# Side-chain edits in a minibinder against a PorV/PorQ family protein

The target was a PorV/PorQ family protein from Bacteroidota, possibly a single domain of it.

Target sequence: MKQVFRPLLLFLVIFSTPLYAANDNFPFGGRQAGMGNSAVAVYDFWALSHNQAGLARQQYAAGGFYFENRYLTKEMGLGAAAFALPAASGVFGMSVTYFGYSQYHESKIGVAYARSFGDRLSAGVQLNYLYTFIGEGYGSAGNLAAELGMIYELIPGLQIGAHIFNPTRAKIAEFNDERIPAIFRMGFAYTFSERVLLSFETEKDLEREPVFRVGLEYGITENIYLRGGLGTNPTTNAFGFGMVLGNLRIDLATSFHHVLGYSPQASLIYEFK

Starting minibinder sequence: DKYEKKLKKVQEIKKDVKELKKKAREIGKKTESSSVKYDVMNILKRLHQIEPILDTKEERLEEKIQ

Here is the predicted structure of the unmutated complex.
């Protein structure tokens, strides 16, 4: 009875805790991390991992790298690389991510396309291949998932954004009866005085409590930024610092979880001007 | 003391996680249901994420007791 009760109690704690499923979302980008990942309505190179419509205004070909160490635990590392290529009709993007270690890891390859429709509307799509490995002889699985996004400028300086991950709830052949969850995000971003950006985002997976995110970015100069953010489910605080050095953009961030601790993040973008 | 109590609790939870991983893996390998295999895969993902966090917390508590 004592043996059965303890495993059952641990099982209940795991299922009652608002943890991300490991293949649901791997956001990347040091700017966005510093803003608490409140990013659905923000145009940026890193919109590749947030709302692909935000890639539509990319002016130069660019490549970037991102690293995050979750909770200062070396096995919980997230690495990503991305590339964006503006073309005559829109902007193409590609990204790869790796999260985890030898006994468990998840990888994602994404290919994106984003386009502006007039001066106010942007839209984007992405197709992903998702790979999960569980060690100790259990196995692996591959999945396909699509993403759709839009950003609309209501008035100068105010954008609203919407994004859907896996809108069709696609099945993958190796797991015929299983579906990747559909996740909806929406929010806004508003720029004050050309130097301060406020962003808000809500995220809803039908099987989970909603997530709310608020982010703030202040441009001390055109080349130096300070950032802060708050999130729920889990409750987190974020801080960030950004610097532009010619063709390079360096963004540093950390998030803080009151139980699990600090998670530092860093990213680099090079623009081929 | 305070840190020794926390360390002992972390070690108990680590033991439970390892046992739950073993039981979940046995269920997933024995079943012929693909939906059960997938559910077990998701459980194992969560346990593999939690285990390194517990290892790190244990190490830090051991350093504080030293």
């Amino acid at each position: 009875m004592k043996q059965v009760f303890r495993p059952l109690l641990l099982f209940l704690v795991i299922f009652s805790t608002p943890l991300y499923a490991a293949n649901d979302n791997f956001p990347f980008g040091g700017r966005q991390a510093g803003m608490g990942n409140s990013a659905v309505a923000v145009y940026d190179f890193w919109a590749l991992s947030h709302n692909q419509a935000g890639l539509a205004r990319q002016q130069y070909a660019a490549g970037g790298f991102y690293f995050e160490n979750r909770y200062l635990t070396k096995e919980m590392g997230l690495g990503a690389a991305a590339f964006a290529l503006p073309a005559a009709s829109g902007v193409f993007g590609m990204s790869v991510t790796y999260f985890g270690y030898s006994q468990y890891h998840e990888s994602k390859i994404g290919v994106a396309y984003a386009r502006s429709f007039g001066d106010r509307l942007s839209a984007g799509v992405q197709l992903n291949y998702l790979y999960t490995f569980i060690g100790e002889g259990y196995g692996s699985a591959g999945n396909l998932a699509a993403e759709l996004g839009m950003i609309y400028e209501l008035i100068p300086g105010l954008q609203i954004g919407a994004h859907i991950f896996n809108p069709t709830r696609a099945k993958i052949a190796e797991f015929n009866d299983e579906r990747i969850p559909a996740i909806f995000r929406m929010g806004f971003a508003y720029t004050f005085s050309e130097r301060v950006l406020l962003s808000f985002e809500t995220e809803k997976d039908l099987e989970r409590e909603p997530v709310f995110r608020v982010g703030l970015e202040y441009g001390i100069t055109e080349n130096i930024y300070l950032r802060g953010g708050l999130g729920t489910n889990p409750t987190t605080n974020a801080f960030g610092f950004g610097m532009v050095l010619g063709n390079l953009r360096i963004d540093l961030a950390t998030s803080f979880h009151h139980v699990l601790g600090y998670s530092p993040q860093a990213s680099l973008i090079y623009e081929f001007k | 003391d305070k840190y020794e109590k926390k360390l002992k609790k972390v070690q108990e939870i680590k033991k439970d996680v390892k046992e739950l991983k073993k039981k979940a893996r046995e269920i997933g390998k024995k079943t012929e249901s693909s939906s059960v295999k997938y559910d077990v895969m998701n459980i194992l993902k969560r346990l593999h994420q939690i285990e390194p966090i517990l290892d790190t917390k244990e190490e830090r508590l051991e350093e504080k007791i030293q």

All structures and binding changes described here were predicted by computation, and none was measured.

## S35T and Y38F

The first variant combined S35T and Y38F in the binder's second helix, and predicted affinity rose. Ser35 had only grazed target Asp177, whereas Thr35 packed against target Glu178 and hydrogen-bonded to it. Phe38 kept the tyrosine's contact with Glu178 and also reached target Ala22, Ile172 and Phe175, largely nonpolar company that plausibly suited a ring without a hydroxyl. Either edit could have been responsible, and both entered the current lead.

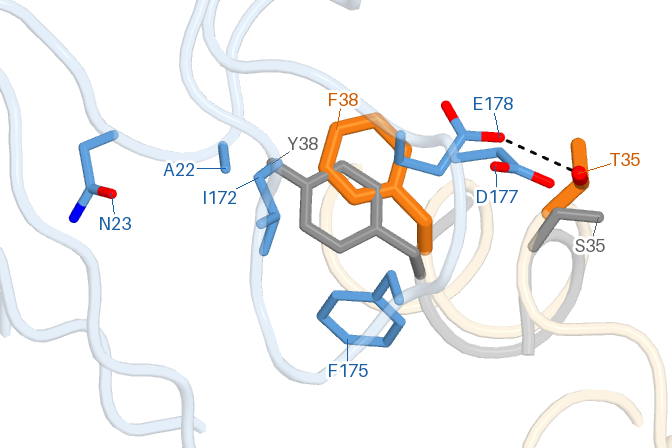
Y38F and S35T near target Ile172, Phe175, Asp177 and Glu178, with old side chains in gray, new ones in orange and target residues in blue. In every panel, a dashed line is a polar contact in that particular model; only those that persist from model to model count as bonds in the text.

## L20R and L44I

Pairing L20R in the first helix with L44I in the second lowered predicted affinity. Neither leucine nor arginine at position 20 made steady contact, and Ile44 lay against target Ile134 and Tyr138 as leucine had. Small gains and losses nearby did not explain the result, and the variant was dropped.

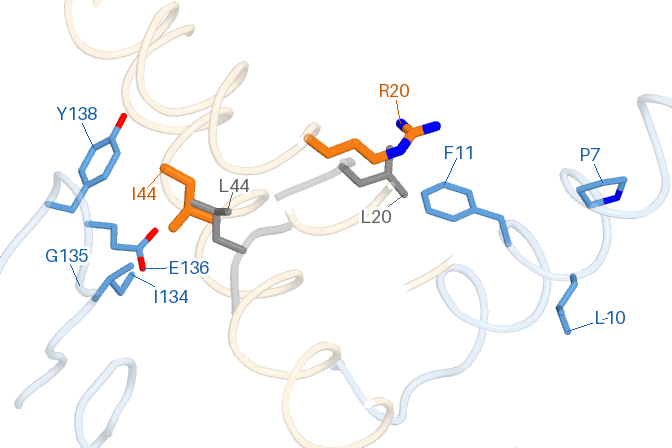
L44I and L20R with target Leu10, Phe11, Ile134 and Tyr138.

## L20T and K45Y

With L20T and K45Y, predicted affinity fell sharply, and the binder could not be placed with confidence. Leu20 had lacked a steady partner, but Lys45 had formed salt bridges with target Asp24 and Glu106, hydrogen-bonded to the Ala22 backbone and packed on Tyr104. Removing a positive charge from this acidic site seemed the likelier cause. Neither edit was kept.

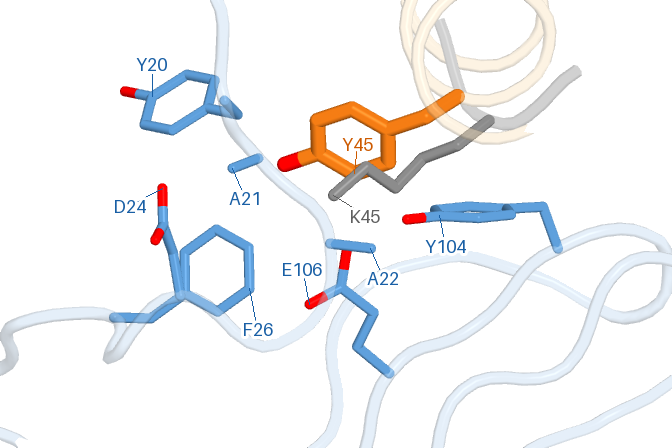
K45Y with target Ala22, Asp24, Tyr104 and Glu106.

## T35K and M41R

T35K and M41R, both in the second helix, were predicted to destabilize the complex. Lys35 lost the threonine's hydrogen bond and scarcely reached target Glu178. Met41 had lain across target Thr132, Ile134, Tyr138, Ser140 and Ala141; arginine retained only Ile134 and Tyr138 of these, while adding Phe175. A charged group may have suited this uncharged patch poorly. The current lead stood.

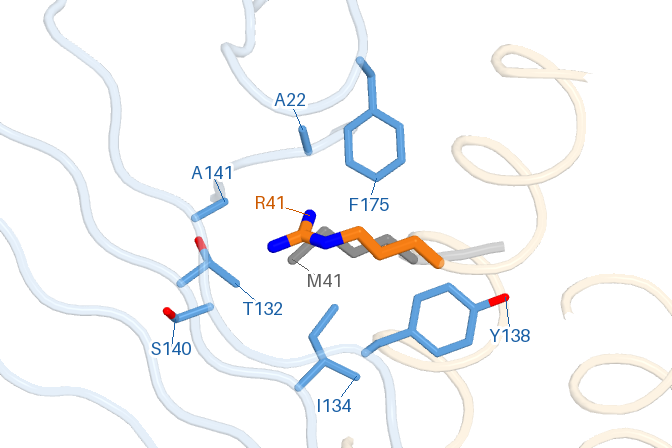
M41R with target Thr132, Ile134, Tyr138, Ala141 and Phe175.

## F38N and H48Y

The combination of F38N and H48Y was predicted to be beneficial. His48 had packed against target Gln103, Tyr104 and Glu136, with a backbone hydrogen bond to Tyr101. Tyrosine preserved all this, reached target Ile134 and added a hydrogen bond to Glu136, as a longer ring with a hydroxyl might. Asn38 gave up the phenylalanine's contacts and rested on target Arg169. The contacts pointed toward Tyr48, although its effect was not isolated, and both edits were carried forward.

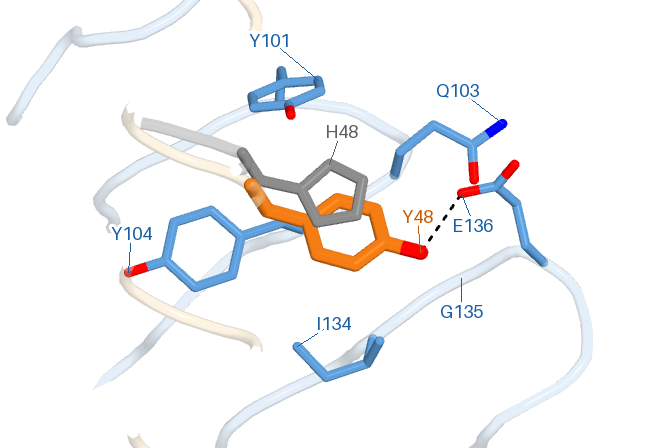
H48Y with target Tyr101, Gln103, Tyr104, Ile134 and Glu136.

## L20F and K29R

Predicted affinity was lower with the first-helix edits L20F and K29R. In the current lead, Leu20 now packed on target Leu10, a contact phenylalanine did not hold. Lys29 had packed on target Tyr138 and hydrogen-bonded to the Gly137 backbone, whereas arginine bonded to the Glu136 backbone and left Tyr138. Either loss of packing could have mattered, and the pair was discarded.

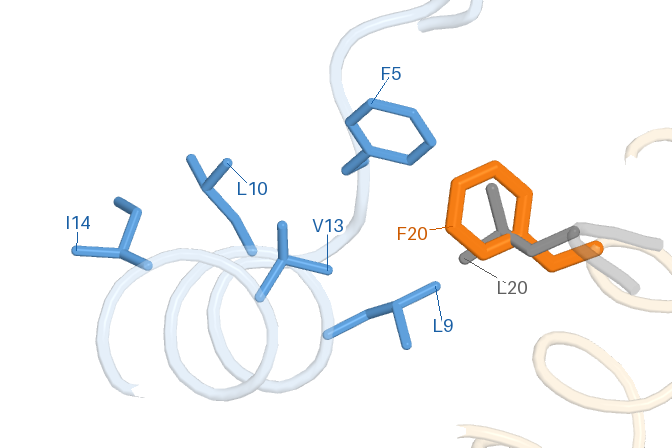
L20F with target Leu9, Leu10, Val13 and Ile14.

## R25K and N38Y

R25K together with N38Y reduced predicted affinity. In the first helix, Lys25 retained the arginine's salt bridge to target Glu136 and its contact with Tyr138, exchanging packing on Glu136 for hydrogen bonds to the target backbone. Tyr38 left target Arg169 for Ala21 and Ala22. The binder also shifted, obscuring the cause, and the current lead was unchanged.

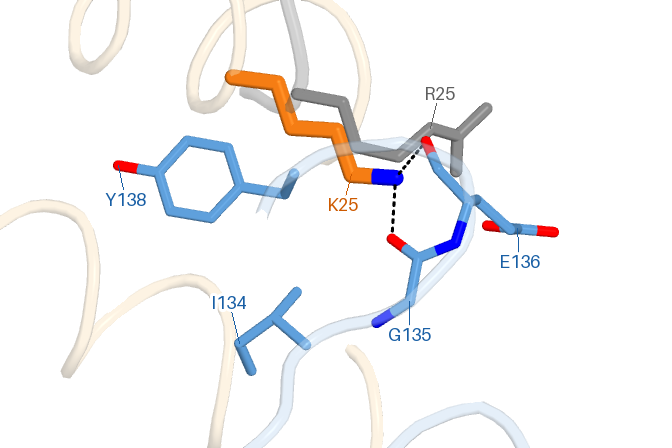
R25K with target Gly135, Glu136 and Tyr138.

## E12D and L44M

A variant carrying E12D and L44M was predicted to be deleterious. Glu12, in the first helix, had formed a salt bridge with target Arg6, which the shorter aspartate apparently could not reach. Met44 kept target Ile134 but lost Tyr138, and the binder moved. New contacts, including a salt bridge from binder Arg46 to target Asp24, seemingly did not compensate. The variant was set aside.

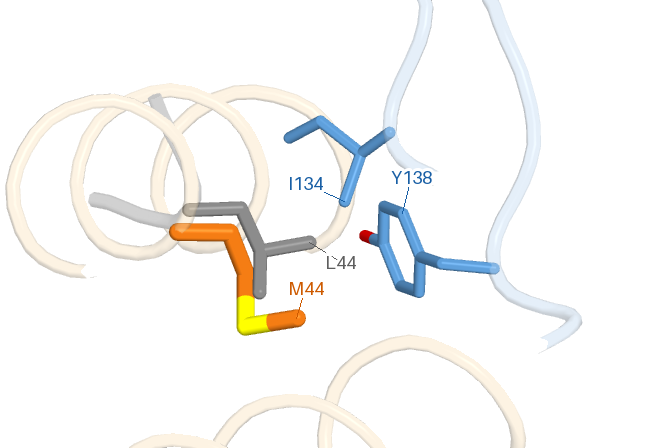
L44M with target Ile134 and Tyr138.

## E12Q and L20V

Predicted affinity also fell with E12Q and L20V. Neutral Gln12 could not form the salt bridge to target Arg6, and the smaller Val20 lost target Leu10. The binder settled in a different position, possibly because the first helix had lost these attachments. Neither edit was retained.

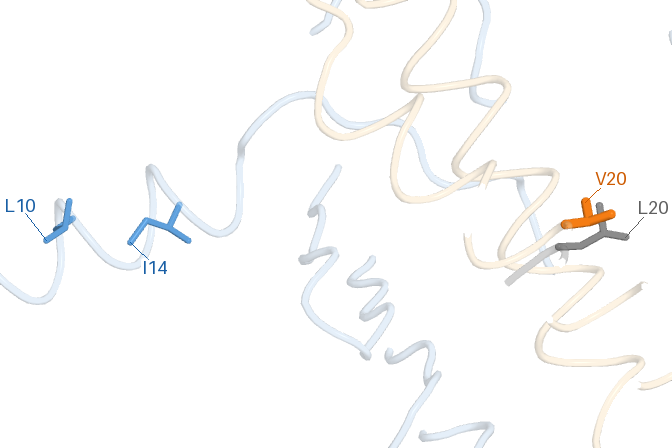
L20V with target Leu10 and Ile14.

## Y48R and R60W

Y48R and R60W, both in the second helix, were predicted to destabilize the complex severely, and no reliable binding mode emerged. Arg60 had merely brushed target Leu72, while Tyr48 had been closely engaged with target Tyr101, Gln103, Tyr104, Ile134 and Glu136. Losing the tyrosine was the more plausible cause, though the uncertain structure could not confirm it. The current lead remained.

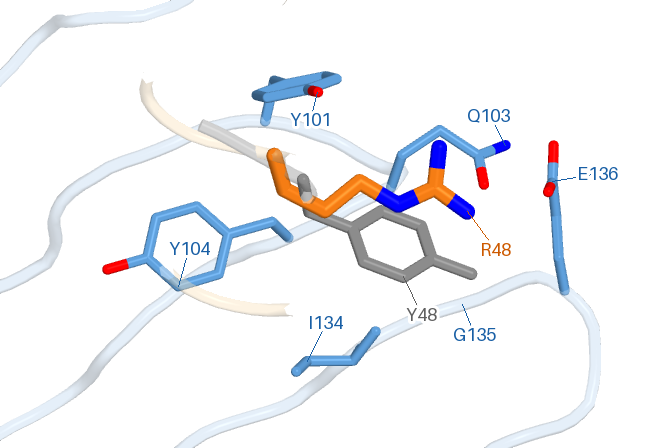
Y48R with target Tyr101, Gln103, Tyr104 and Glu136.

## R25Y and Y48R

When R25Y accompanied Y48R, predicted affinity was far lower. Arg48 formed a salt bridge with target Glu136 and a hydrogen bond with Gln103, but lost the ring's packing on Ile134 and Glu136. Tyr25 gained hydrogen bonds to the target backbone while forfeiting its salt bridge to Glu136. The binder shifted, its Lys21 lost a salt bridge to the same glutamate, and its Lys29 came away from the target. The variant was rejected. Both large declines with Arg48 suggested that a complementary charge could not replace the ring.

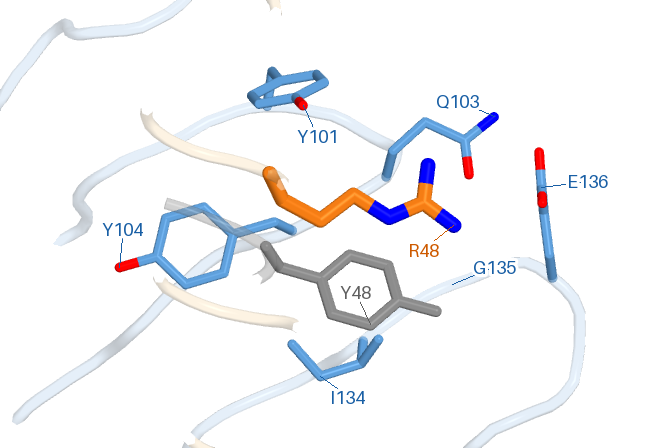
Y48R with target Gln103, Tyr104, Ile134 and Glu136.

## R25M and L44I

Combining R25M with L44I was predicted to be deleterious. Met25 still packed on target Glu136 and Tyr138 but had no charge for the salt bridge. Ile44 again kept the leucine's partners, although branching near the backbone may have altered the fit. Binder Lys29 also lost its hydrogen bond to target Gly137. Both edits were dropped.

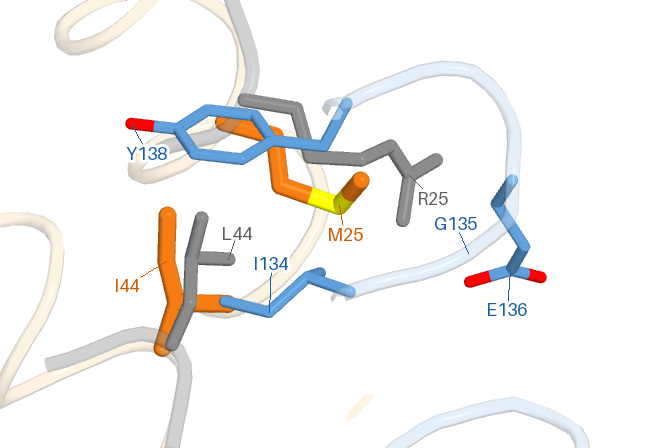
R25M and L44I with target Ile134, Glu136 and Tyr138.

## D16E and L44M

D16E and L44M gave a lower predicted affinity. In the first helix, Asp16 had lightly touched target Arg6 and Leu10, while glutamate packed on target Val4 instead. Met44 once more lost target Tyr138, hinting that leucine's branched tip spanned Ile134 and Tyr138 better than an unbranched chain. The current lead was kept.

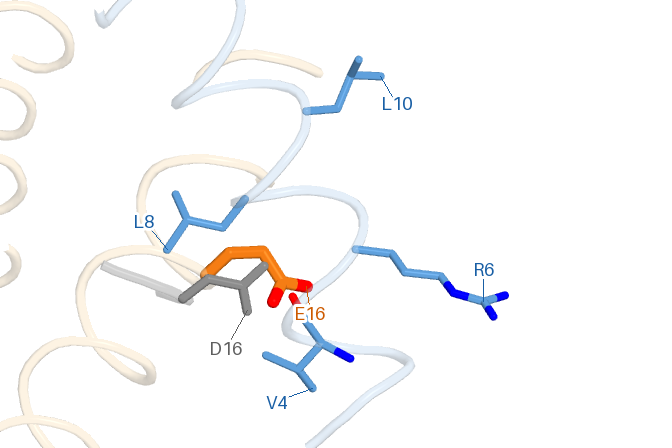
D16E with target Val4, Arg6 and Leu10.

## L20Q and P52R

Predicted affinity dropped steeply with L20Q and P52R. Gln20 lost target Leu10. Arg52 kept the proline's contacts with target Glu75 and Tyr101 and even added a salt bridge to Glu75. However, the binder shifted: its Tyr48 lost the backbone hydrogen bond to target Tyr101, and its Lys45 stopped packing on target Glu106 and Thr132. Proline may have shaped the second helix in a way that positioned these residues. The pair was not adopted.

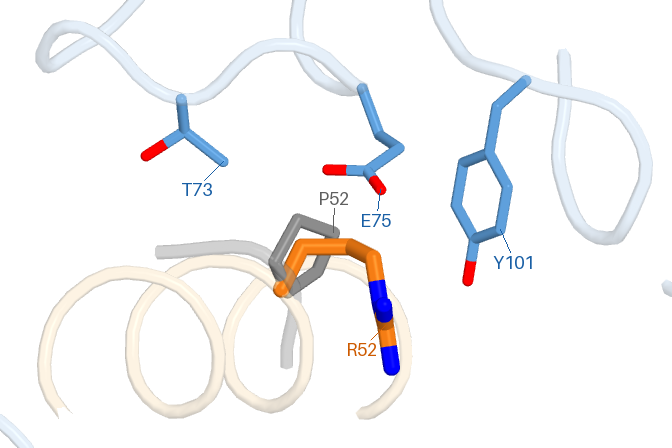
P52R with target Thr73, Glu75 and Tyr101.

## V17A and K45Y

V17A with K45Y was predicted to be strongly deleterious, and the binder's placement became uncertain. Val17, in the first helix, had been only at the edge of target Leu10. Lys45 had packed on target Tyr104, Glu106 and Thr132 and paired its charge with Glu106. The same result with a different companion edit strengthened the inference that tyrosine was unsuitable at position 45. The current lead stood.

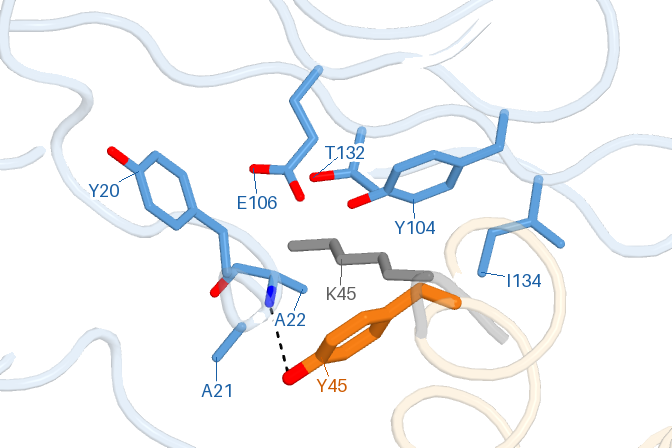
K45Y with target Tyr104, Glu106 and Thr132.

## M41W and R46K

M41W and R46K, both in the second helix, were predicted to stabilize the complex. Met41 had by now touched only target Thr132 and Ile134. Tryptophan extended over Tyr138, Ser140, Ala141 and Glu178 as well, and hydrogen-bonded to the Asn176 backbone, consistent with a site that suited a broad ring bearing a hydrogen-bond donor. Lys46 gained packing on target Ile14 but, like arginine, lay near the positive charge of target Arg208. The contributions could not be separated, and both edits joined the current lead.

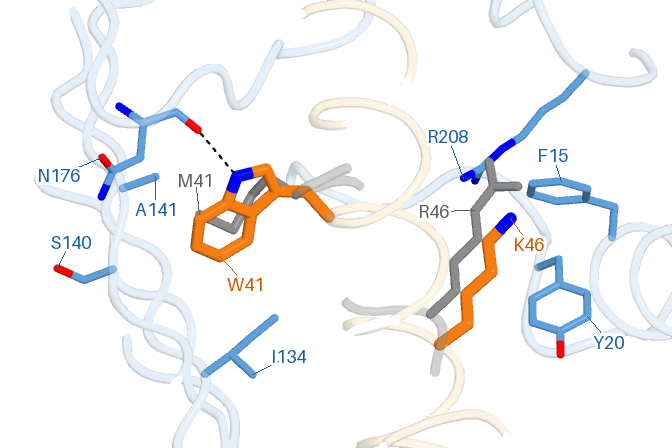
M41W and R46K with target Ile134, Ser140, Ala141, Asn176 and Arg208.

## N38Y and W41F

With N38Y and W41F, predicted affinity fell. Asn38 had come to pack on target Arg179 and hydrogen-bond to its backbone; tyrosine exchanged this for target Ile172 and Phe175. Phe41 gained Phe175 but lost target Tyr138, Ser140, Glu178 and the bond to Asn176, as expected of a smaller ring without a donor. The variant was discarded.

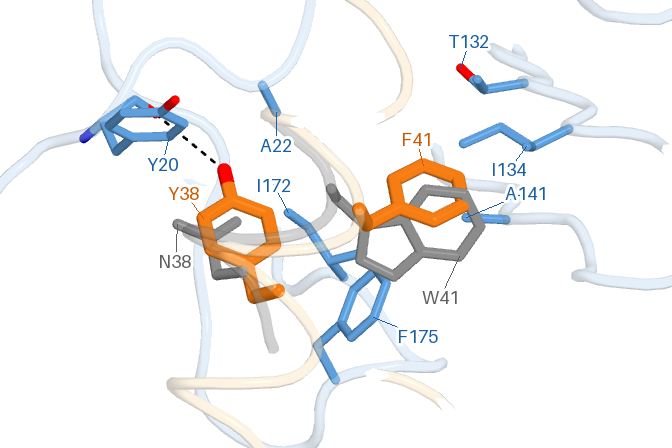
W41F and N38Y with target Thr132, Ile134, Ala141, Ile172 and Phe175.

## The resulting design

The best design overall carried S35T, Y38N (by way of phenylalanine), M41W, R46K and H48Y. Its predicted affinity was far higher than that of the starting design, and its interface was modelled with confidence.

Final sequence: DKYEKKLKKVQEIKKDVKELKKKAREIGKKTESSTVKNDVWNILKKLYQIEPILDTKEERLEEKIQ

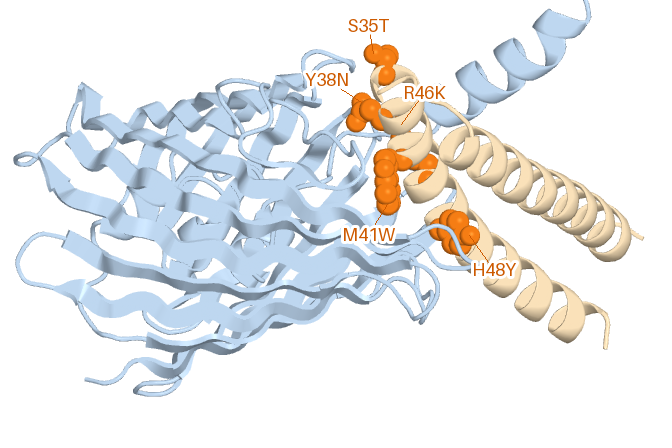
The whole final complex, with the target in pale blue, the binder in pale orange and side chains that differ from the start as orange spheres.

## What the predictions favored

Because edits came in pairs, preferences at single positions remained inferences. The binder's second helix carried most of the interface, and the predictions favored large rings with polar groups around target Ile134: tryptophan at position 41, also bonding to Asn176, and tyrosine at 48, also bonding to Glu136. Between them, leucine at 44 spanned target Ile134 and Tyr138. Position 45 favored lysine facing target Glu106, and 52 favored proline against target Glu75 and Tyr101. Position 38 was less clear-cut, since both phenylalanine and asparagine appeared in variants with higher predicted affinity.

On the first helix, the predictions favored arginine at 25 beside target Glu136, lysine at 29 against target Tyr138 and, more tentatively, leucine at 20 near target Leu10 and glutamate at 12 near target Arg6.

The edits most worth avoiding were K45Y, Y48R and P52R, each found only in variants with large predicted losses. Even conservative replacements at position 44 accompanied lower predicted affinity, and a new salt bridge did not rescue variants that disturbed the packing around it.